# Reading a nanobody interface on KhpA, one trial at a time

The target is the RNA-binding protein KhpA, from Bacillota.

Target sequence: MNEIVEYIAKVLVAKPEDVEVITEQNDGIVDIKLLVNSEDMGKVIGKQGKIANSIRSILKACAIKEQKKVNLVIDSK

Starting nanobody sequence: QVQLQESGGGLVQAGGSLRLSCAVSGITVSKVEMYWYRQAPGKQRELVAIINPSGHTYYADSAKGRFTISRDNTKNTVYLQMDNLKPEDTAVYYCNAQYLLDDYWGQGTQVTVSS

Structure prediction before any mutation:
Amino acid sequence: MNEIVEYIAKVLVAKPEDVEVITEQNDGIVDIKLLVNSEDMGKVIGKQGKIANSIRSILKACAIKEQKKVNLVIDSK
Amino acid sequence: QVQLQESGGGLVQAGGSLRLSCAVSGITVSKVEMYWYRQAPGKQRELVAIINPSGHTYYADSAKGRFTISRDNTKNTVYLQMDNLKPEDTAVYYCNAQYLLDDYWGQGTQVTVSS
């Protein structure tokens, strides 16, 4: 799951070198944090939030297949 | 079980201010991404602002410099302070939480800005 998030983010942003994906497990939930350069937040979110929701839809399919509870936070460095 | 309820909308003259509130239960606002969206009649819903668990904020171009998203973790509530309101800001405003890859929405609060 982390590799998919990282790959998509690096394709979308102006500063792919600043992309970082952090994973933690908390209370049976896999928490994924995608960090991007602050200038790239709009590129990952999209105008109507649709790009971020597309990323979440992909993760949801992966989470169902792997039978895991997953959360995604998109934040800036 | 997750519930979001917006309040604070109303009718205001151009140049005025409003503060919207979103009371949240079933999730902790400081641990998830909280969003404000708005939808004007006949338009697609558009992003207004985001507050992340870190406290970082992001604003759409239409909101920058006029709107401020914030939260009160002790009340589990998110706010949108809207200043220098314009008729173009007239819309139903929705708060939204992203949790476990799902969207949770309030019912919305109407904001009407008269000229």

Every verdict on binding here comes from scoring the interfaces of predicted structures, so structures and outcomes alike are computed, not measured.

## Trial 1

Tell me whether tyrosine in place of His56, together with glutamate in place of Asp102, leaves the nanobody binding KhpA better or worse than the starting design, which is the first template. Residues are numbered sequentially along each chain as shown. The binder's His56, in CDR2, hydrogen-bonds to the target's Asp75 and Ser76 and packs against Asp75. The binder's Asp102, in CDR3, forms a salt bridge with the target's Lys60.

Better, according to the prediction, and both mutations enter the template. Tyr56 gives up the polar contacts and rests on the target's Met41 instead, while Glu102 keeps the salt bridge with Lys60. Nearby, the backbones of the binder's Leu47 and Ser54 gain hydrogen bonds to the target's Gln48 and Asp75. A plausible reason is that an aromatic ring suits the nonpolar Met41, but the two mutations arrive together, so neither can claim the gain.

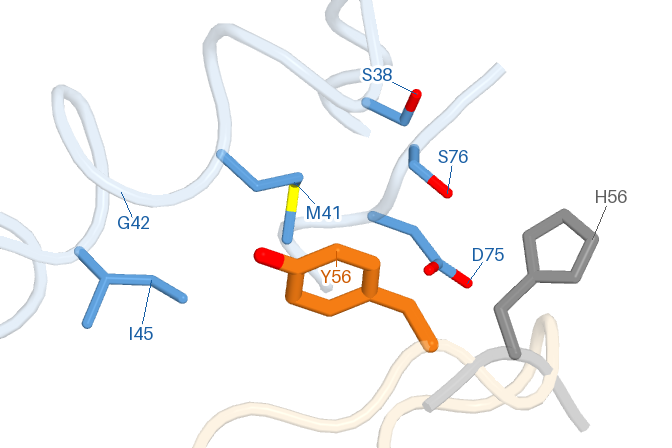
Close-up of tyrosine in place of His56, with the old side chain gray, the new one orange and the target's residues, including Met41, Asp75 and Ser76, blue. These views use one predicted model apiece and draw its polar contacts as dashes; the description keeps to bonds found in a majority of the models.

## Trial 2

Is alanine in place of Ser54 harmful or helpful to the complex with KhpA? The binder's Ser54 sits in CDR2 and meets the target's Asp75 twice, with one hydrogen bond from its backbone and another from its side chain.

Harmful, and the predicted loss is large, so the template keeps Ser54. Ala54 still makes the backbone hydrogen bond to Asp75, but it has no hydroxyl to make the second. The likely reason is that lost side-chain bond, since Asp75 is charged and gains nothing from a methyl group. The binder's Tyr99 also loses its packing against the target's Asn71.

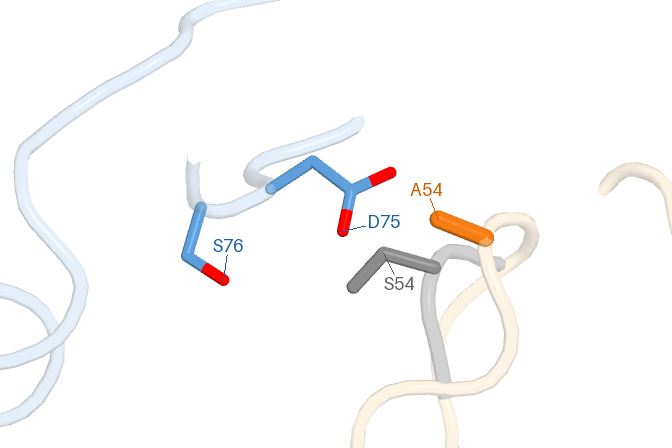
Close-up of alanine in place of Ser54, with the target's Asp75 and Ser76 drawn.

## Trial 3

Predict the direction in which alanine in place of Leu100 shifts affinity for KhpA. The binder's Leu100, in CDR3, packs its side chain against the target's Ile29, on a strand, and its backbone hydrogen-bonds to the target's Asn71.

Downward; predicted affinity drops, and the template is unchanged. Ala100 keeps the backbone hydrogen bond to Asn71 but no longer packs against Ile29. The probable cause is size: alanine is too short to replace the nonpolar contact that leucine makes with isoleucine.

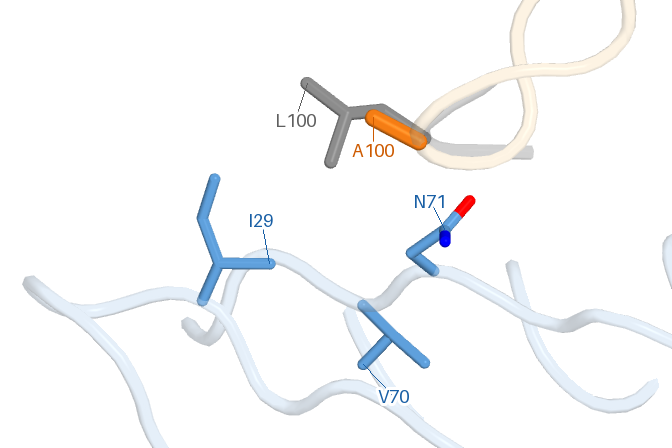
Close-up of alanine in place of Leu100, with the target's Ile29, Val70 and Asn71 drawn.

## Trial 4

Could lysine in place of Ser54 weaken the interaction with KhpA? The template's Ser54 still holds the target's Asp75 with a backbone and a side-chain hydrogen bond. Lysine would bring a positive charge close to that negative one.

Yes, it is expected to weaken it, and by a wide margin, so serine stays in the template. Lys54 keeps the backbone hydrogen bond, packs against Asp75, and reaches the backbone of the target's Ser76 with its side chain. On paper that is a fair set of contacts, yet the prediction falls sharply. What goes missing, as with alanine, is the side-chain hydrogen bond to Asp75, and this may be what matters; opposite charge alone does not make up for it.

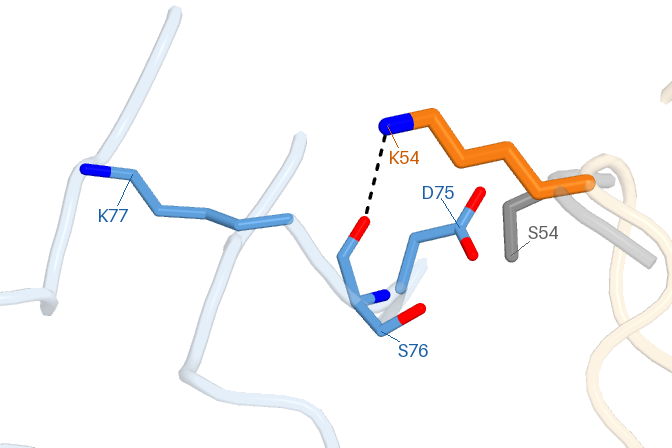
Close-up of lysine in place of Ser54, with the target's Asp75, Ser76 and Lys77 drawn.

## Trial 5

Does phenylalanine in place of Asn52 render the binder less effective at binding KhpA? The binder's Asn52, in CDR2, uses its side chain to hydrogen-bond to the backbone of the target's Ile74.

No, it is predicted to be more effective, and Phe52 joins the template. The hydrogen bond disappears, and in its place the ring packs against the target's Met41, Ile45, Ile74 and Asp75. Three of those four are nonpolar, so a likely reason is that a large nonpolar side chain covers this patch better than a small polar one.

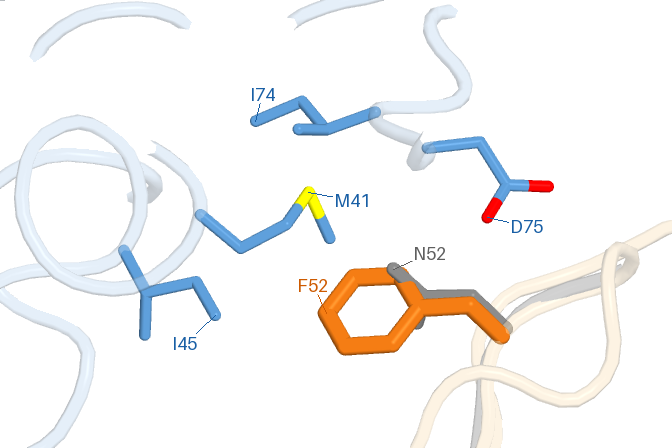
Close-up of phenylalanine in place of Asn52, with the target's Met41, Ile45, Ile74 and Asp75 drawn.

## Trial 6

Compare the template with a variant carrying asparagine in place of Pro53 and threonine in place of Tyr99: which binds KhpA more tightly? The binder's Pro53, in CDR2, packs against the target's Val73. The binder's Tyr99, in CDR3, packs against the target's Asn71.

The template does, by a large predicted margin, and it stays as it is. Asn53 makes only slight contact with Asp75, and Thr99 only grazes Asn71. Other packing goes too, including that of the binder's Gln98 on the target's Arg56, although Leu100 and Leu101 pick up new neighbors. Exchanging nonpolar proline for polar asparagine beside a valine probably hurts, but the trial cannot divide the loss between the two positions.

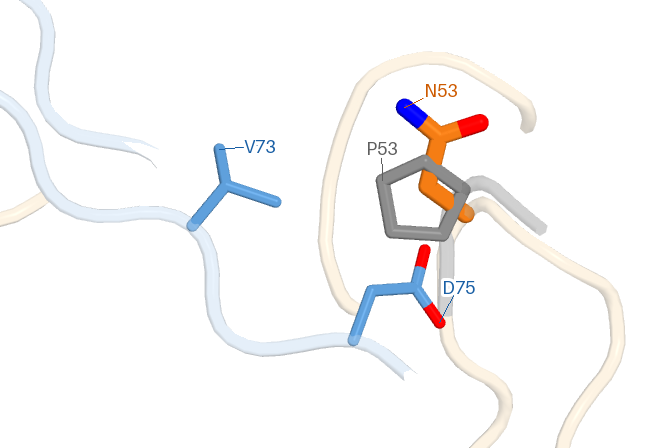
Close-up of asparagine in place of Pro53, with the target's Val73 and Asp75 drawn.

## Trial 7

Tell me whether leucine in place of Tyr58, together with proline in place of Asp103, leaves the binder binding KhpA better or worse than the template. The binder's Tyr58, at the end of CDR2, packs against the target's Ile45. The binder's Asp103, in CDR3, has no steady contact with the target.

Better, by prediction, and the template takes on both mutations. Leu58 now packs against the target's Met41, while Pro103 still touches nothing steadily. Around them, the binder's Tyr37 gains a hydrogen bond to the backbone of Gln48, Pro53 packs against Asp75, and Ser54 adds a hydrogen bond to Ser76. Leucine is a natural partner for methionine, which may help, but this trial alone does not separate the two mutations.

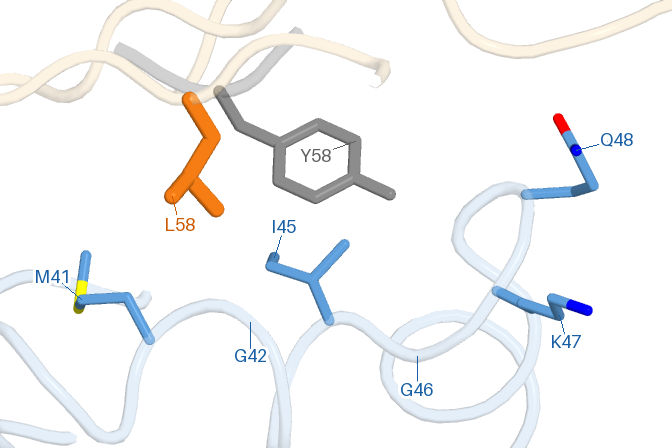
Close-up of leucine in place of Tyr58, with target residues including Met41, Ile45 and Gln48 drawn.

## Trial 8

Is the pairing of glutamine in place of Glu33 with tyrosine in place of Leu58 harmful or helpful to the complex with KhpA? The binder's Glu33, in CDR1, forms a salt bridge with the target's Arg56, and it also packs against Ile74 and hydrogen-bonds to that residue's backbone. The binder's Leu58 packs against Met41.

Harmful, on the model's reckoning, and the template does not change. Gln33 keeps the contacts with Ile74 but holds Arg56 through a hydrogen bond without the charge. Tyr58 returns to Ile45, and Tyr37 loses its bond to the backbone of Gln48. Losing a negative charge opposite an arginine is a reasonable suspect, yet the return of tyrosine at 58 could equally be responsible.

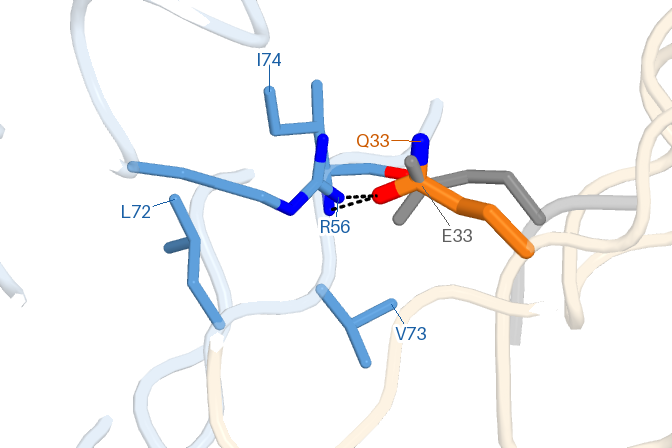
Close-up of glutamine in place of Glu33, with the target's Arg56, Leu72, Val73 and Ile74 drawn.

## Trial 9

Predict the direction in which arginine in place of Lys31, combined with histidine in place of Tyr56, shifts affinity for KhpA. The binder's Lys31, in CDR1, only skims the target's Val73. The binder's Tyr56 packs against the target's Ser38 and Met41, and its side chain hydrogen-bonds to the backbone of Ser38.

Neither direction; affinity is predicted to stay about level, and the template is kept. Arg31 skims Val73 just as lysine does. His56 has only slight contact with Ser38 and Ser76, so the tyrosine's contacts are largely gone. The contacts alone do not explain why this costs so little.

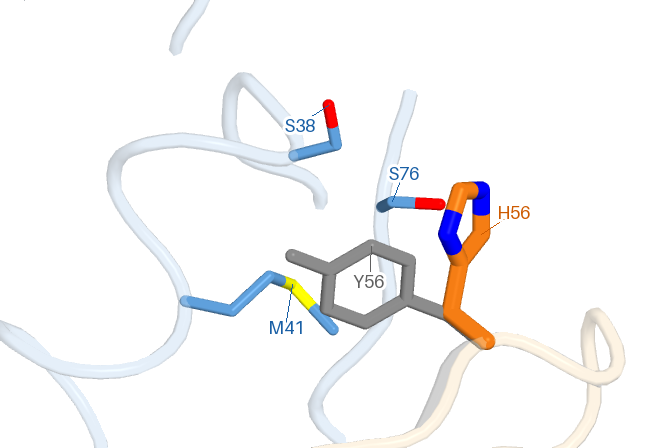
Close-up of histidine in place of Tyr56, with the target's Ser38, Met41 and Ser76 drawn.

## Trial 10

Could glutamine in place of Glu33, made alongside leucine in place of Phe52, weaken the interaction with KhpA? Glu33 pairs with the target's Arg56 through a salt bridge and also contacts Ile74. Phe52 packs against the target's Met41, Ile45, Ile74 and Asp75.

Yes, the computed result is a large weakening, and the template stands. Gln33 again keeps a hydrogen bond to Arg56 and its contacts with Ile74. Leu52 stays on Met41 and Asp75 but leaves Ile45 and Ile74. Leucine is nonpolar but smaller than phenylalanine, so it probably covers less of the patch. How much of the loss belongs to position 33 remains open.

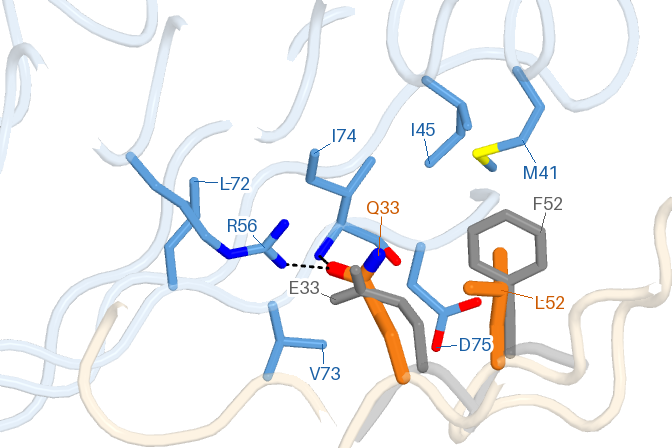
Close-up of glutamine in place of Glu33 and leucine in place of Phe52, with target residues including Met41, Ile45, Arg56 and Ile74 drawn.

## Trial 11

Do arginine in place of Phe52 and aspartate in place of Glu102 render the binder less effective at binding KhpA? Phe52 covers the target's Met41, Ile45, Ile74 and Asp75, and Glu102 holds Lys60 in a salt bridge.

Yes, much less effective in the prediction, so neither mutation is adopted. Asp102 preserves the salt bridge with Lys60. Arg52 still packs against Met41, Ile45 and Asp75 and hydrogen-bonds to the backbone of Ile74, but its packing against Ile74 is gone. A charged side chain is likely a poor fit for a mostly nonpolar patch, even with Asp75 at its edge, though the paired mutation keeps this from being certain.

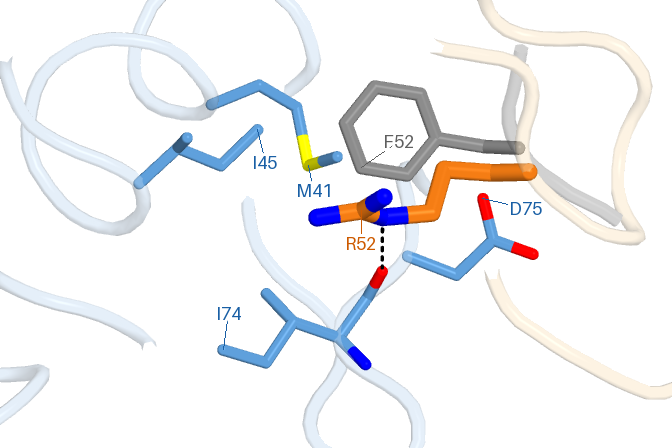
Close-up of arginine in place of Phe52, with the target's Met41, Ile45, Ile74 and Asp75 drawn.

## Trial 12

Compare the template with a variant that has arginine in place of Lys31 and aspartate in place of Pro103: which binds KhpA more tightly? Lys31 grazes the target's Val73, and Pro103 has no steady contact with the target.

Neither; the two are predicted to be about equivalent, and the template carries on unchanged. The new residues touch no more than the old ones did. Elsewhere, the binder's Gln98 gains a hydrogen bond to Arg56 while Ser54 loses the one to Ser76. The flat result probably reflects how little either position meets the target.

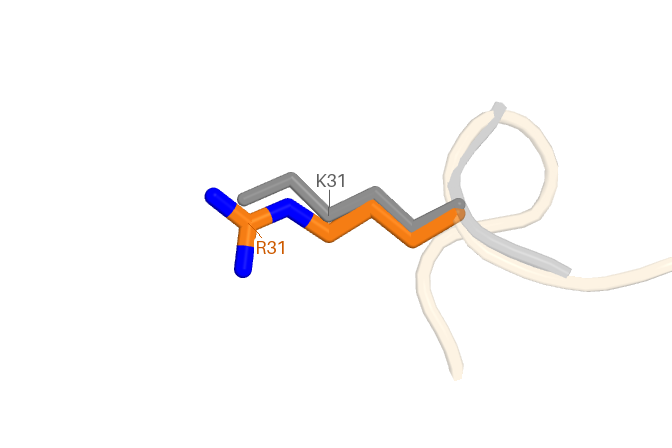
Close-up of arginine in place of Lys31, where no target residue is close enough to be drawn.

## Trial 13

Tell me whether arginine in place of Lys31, on its own, leaves the binder binding KhpA better or worse than the template. As before, Lys31 has only a slight contact with the target's Val73.

Neither; predicted binding looks about equal, and lysine remains in the template. Arg31 has the same slight contact and the same positive charge, which probably accounts for the result. This also helps in reading the previous trial: with arginine at 31 neutral by itself, aspartate at 103 appears close to neutral too. Leucine at 58 therefore becomes the likelier source of the gain in Trial 7.

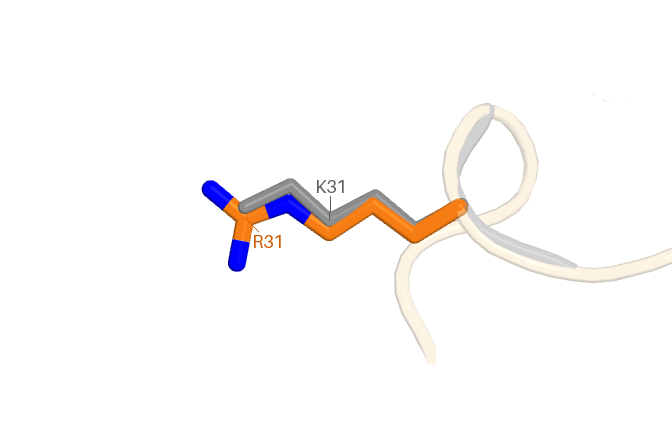
Close-up of arginine in place of Lys31 as a single mutation, with no target residue close enough to be drawn.

## Trial 14

Are tryptophan in place of Phe52 and phenylalanine in place of Tyr56 harmful or helpful, taken together, to the complex with KhpA? Phe52 packs against the target's Met41, Ile45, Ile74 and Asp75. Tyr56 packs against Ser38 and Met41 and hydrogen-bonds to the backbone of Ser38.

Harmful, with a large predicted loss, and the template keeps both of its residues. Trp52 stays on Met41, Ile45 and Asp75 and gains a hydrogen bond to the backbone of Ile74, but it no longer packs against Ile74. Phe56 packs against Ser38, Met41 and Ser76 without the hydrogen bond. Leu58 also loses Met41. Tryptophan's greater bulk may be what disturbs the patch, though the trial does not isolate it.

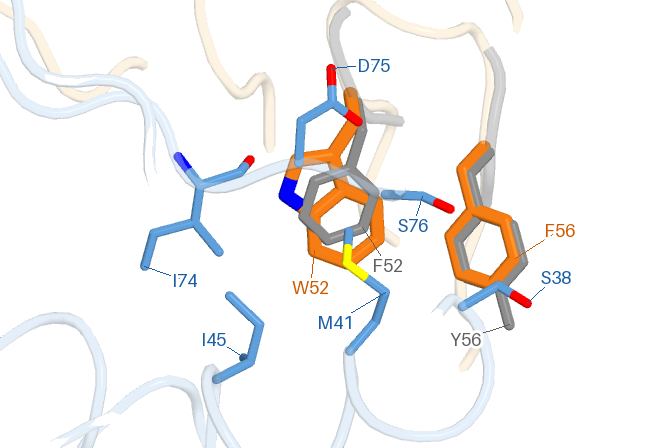
Close-up of tryptophan in place of Phe52 and phenylalanine in place of Tyr56, with target residues including Ser38, Met41, Ile45 and Ile74 drawn.

## Trial 15

Predict the direction in which valine in place of Tyr99, joined by arginine in place of Glu102, shifts affinity for KhpA. Tyr99 packs against the target's Asn71, and Glu102 forms the salt bridge with Lys60.

Neither direction; the prediction is roughly unchanged, and so is the template. Val99 makes only faint contact with Asn71, and Arg102 has no steady contact at all. Placing a positive charge near a lysine would normally be expected to hurt, and the contacts do not explain why it doesn't here.

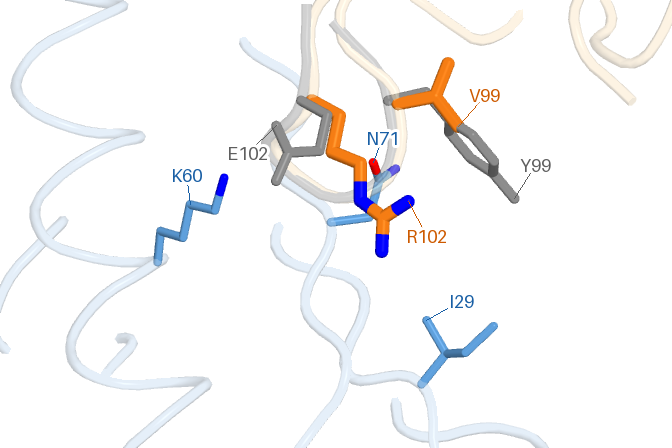
Close-up of valine in place of Tyr99 and arginine in place of Glu102, with the target's Ile29, Lys60 and Asn71 drawn.

## Trial 16

Could leucine in place of Tyr56, with aspartate in place of Glu102, weaken the interaction with KhpA? Tyr56 touches the target's Ser38 and Met41, and Glu102 pairs with Lys60.

Unlikely; binding is predicted to stay similar, and the template is retained. Leu56 still packs against Met41 but loses Ser38, and Asp102 keeps the salt bridge. Leucine's nonpolar contact with methionine may be enough at this position.

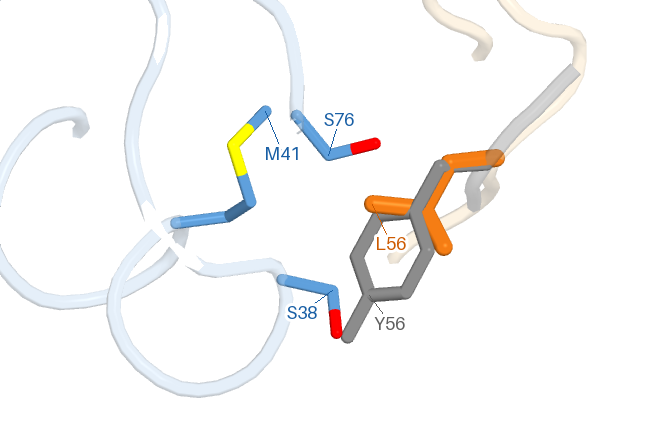
Close-up of leucine in place of Tyr56, with the target's Ser38, Met41 and Ser76 drawn.

## Trial 17

Does glutamine in place of Glu102 render the binder less effective at binding KhpA? Here the salt bridge between Glu102 and the target's Lys60 is tested alone.

No; it is predicted to be about equally effective, and glutamate stays in the template. Gln102 carries no charge and has only a slight contact with Lys60. The salt bridge therefore seems to add little, perhaps because a flexible lysine is costly to hold in place.

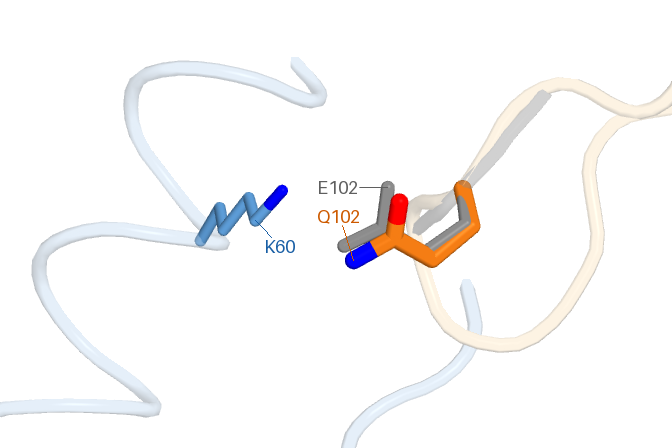
Close-up of glutamine in place of Glu102, with the target's Lys60 drawn.

## Trial 18

Compare the template with a variant carrying glutamine in place of Glu33 and tryptophan in place of Ser54: which binds KhpA more tightly? Glu33 has its salt bridge with Arg56 and its contacts with Ile74. Ser54 hydrogen-bonds to Asp75 through both backbone and side chain, and its side chain also reaches Ser76.

The template does, by a wide predicted margin. Gln33 keeps a hydrogen bond to Arg56 and the Ile74 contacts. Trp54 packs against Leu35, Asp75 and Ser76 and keeps the backbone hydrogen bond, but the side-chain bonds of serine are lost. More surface contact evidently does not compensate, and that loss is a likely reason, with glutamine at 33 as a possible contributor.

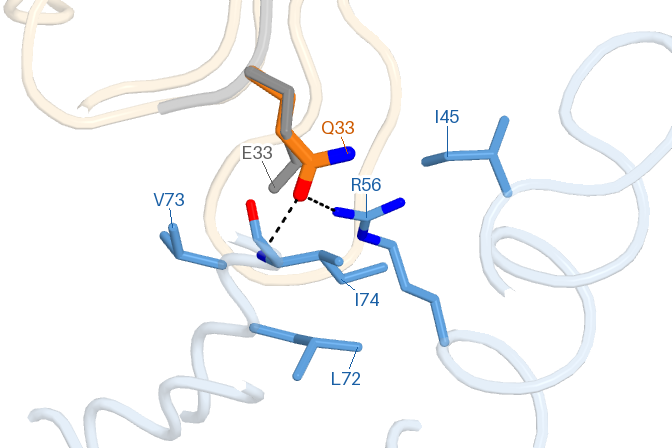
Close-up of glutamine in place of Glu33, with target residues including Arg56, Val73 and Ile74 drawn.

## The final design and what KhpA wants from a binder

The best design is the template as it stands after Trial 7, with Phe52, Tyr56, Leu58, Glu102 and Pro103 in place of the original residues. It is predicted to bind far better than the starting design.

Final nanobody sequence: QVQLQESGGGLVQAGGSLRLSCAVSGITVSKVEMYWYRQAPGKQRELVAIIFPSGYTLYADSAKGRFTISRDNTKNTVYLQMDNLKPEDTAVYYCNAQYLLEPYWGQGTQVTVSS

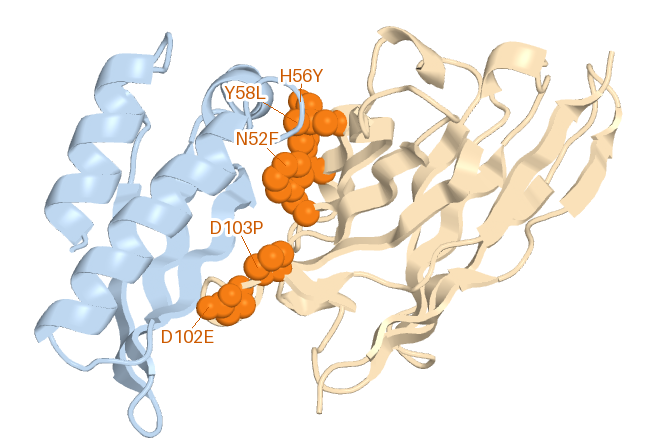
The whole final complex, with the target pale blue, the binder pale orange, and the side chains that differ from the start shown as orange spheres.

The predictions favor a CDR2 that fits closely over the target's Met41, Ile45, Ile74 and Asp75. Position 52 wants phenylalanine. Asparagine is poorer there, and the variants with leucine, arginine or tryptophan all fall far behind. Each of those three stops packing against Ile74, although each was tried with a second mutation.

Position 54 wants serine, small and able to hydrogen-bond to Asp75 through its side chain. Alanine and lysine each fail alone, and tryptophan fails in a pair, so filling this spot with bulk or charge is best avoided. Position 58 probably prefers leucine to tyrosine. At 53, keeping proline against Val73 is the cautious choice, since asparagine was tried only alongside a change at 99.

In CDR3, position 100 wants a nonpolar side chain long enough to reach Ile29. In CDR1, glutamate at 33 faces Arg56 and is worth keeping, but glutamine was never tested there alone, so its cost is uncertain.

Other positions look forgiving. Position 56 accepts tyrosine, histidine or leucine in the later template, and 102 tolerates the loss of its salt bridge with Lys60. Positions 31 and 103 hardly meet the target. The broader lesson is that counting contacts can mislead: the predictions favor a side chain matched to its patch over one that merely touches more.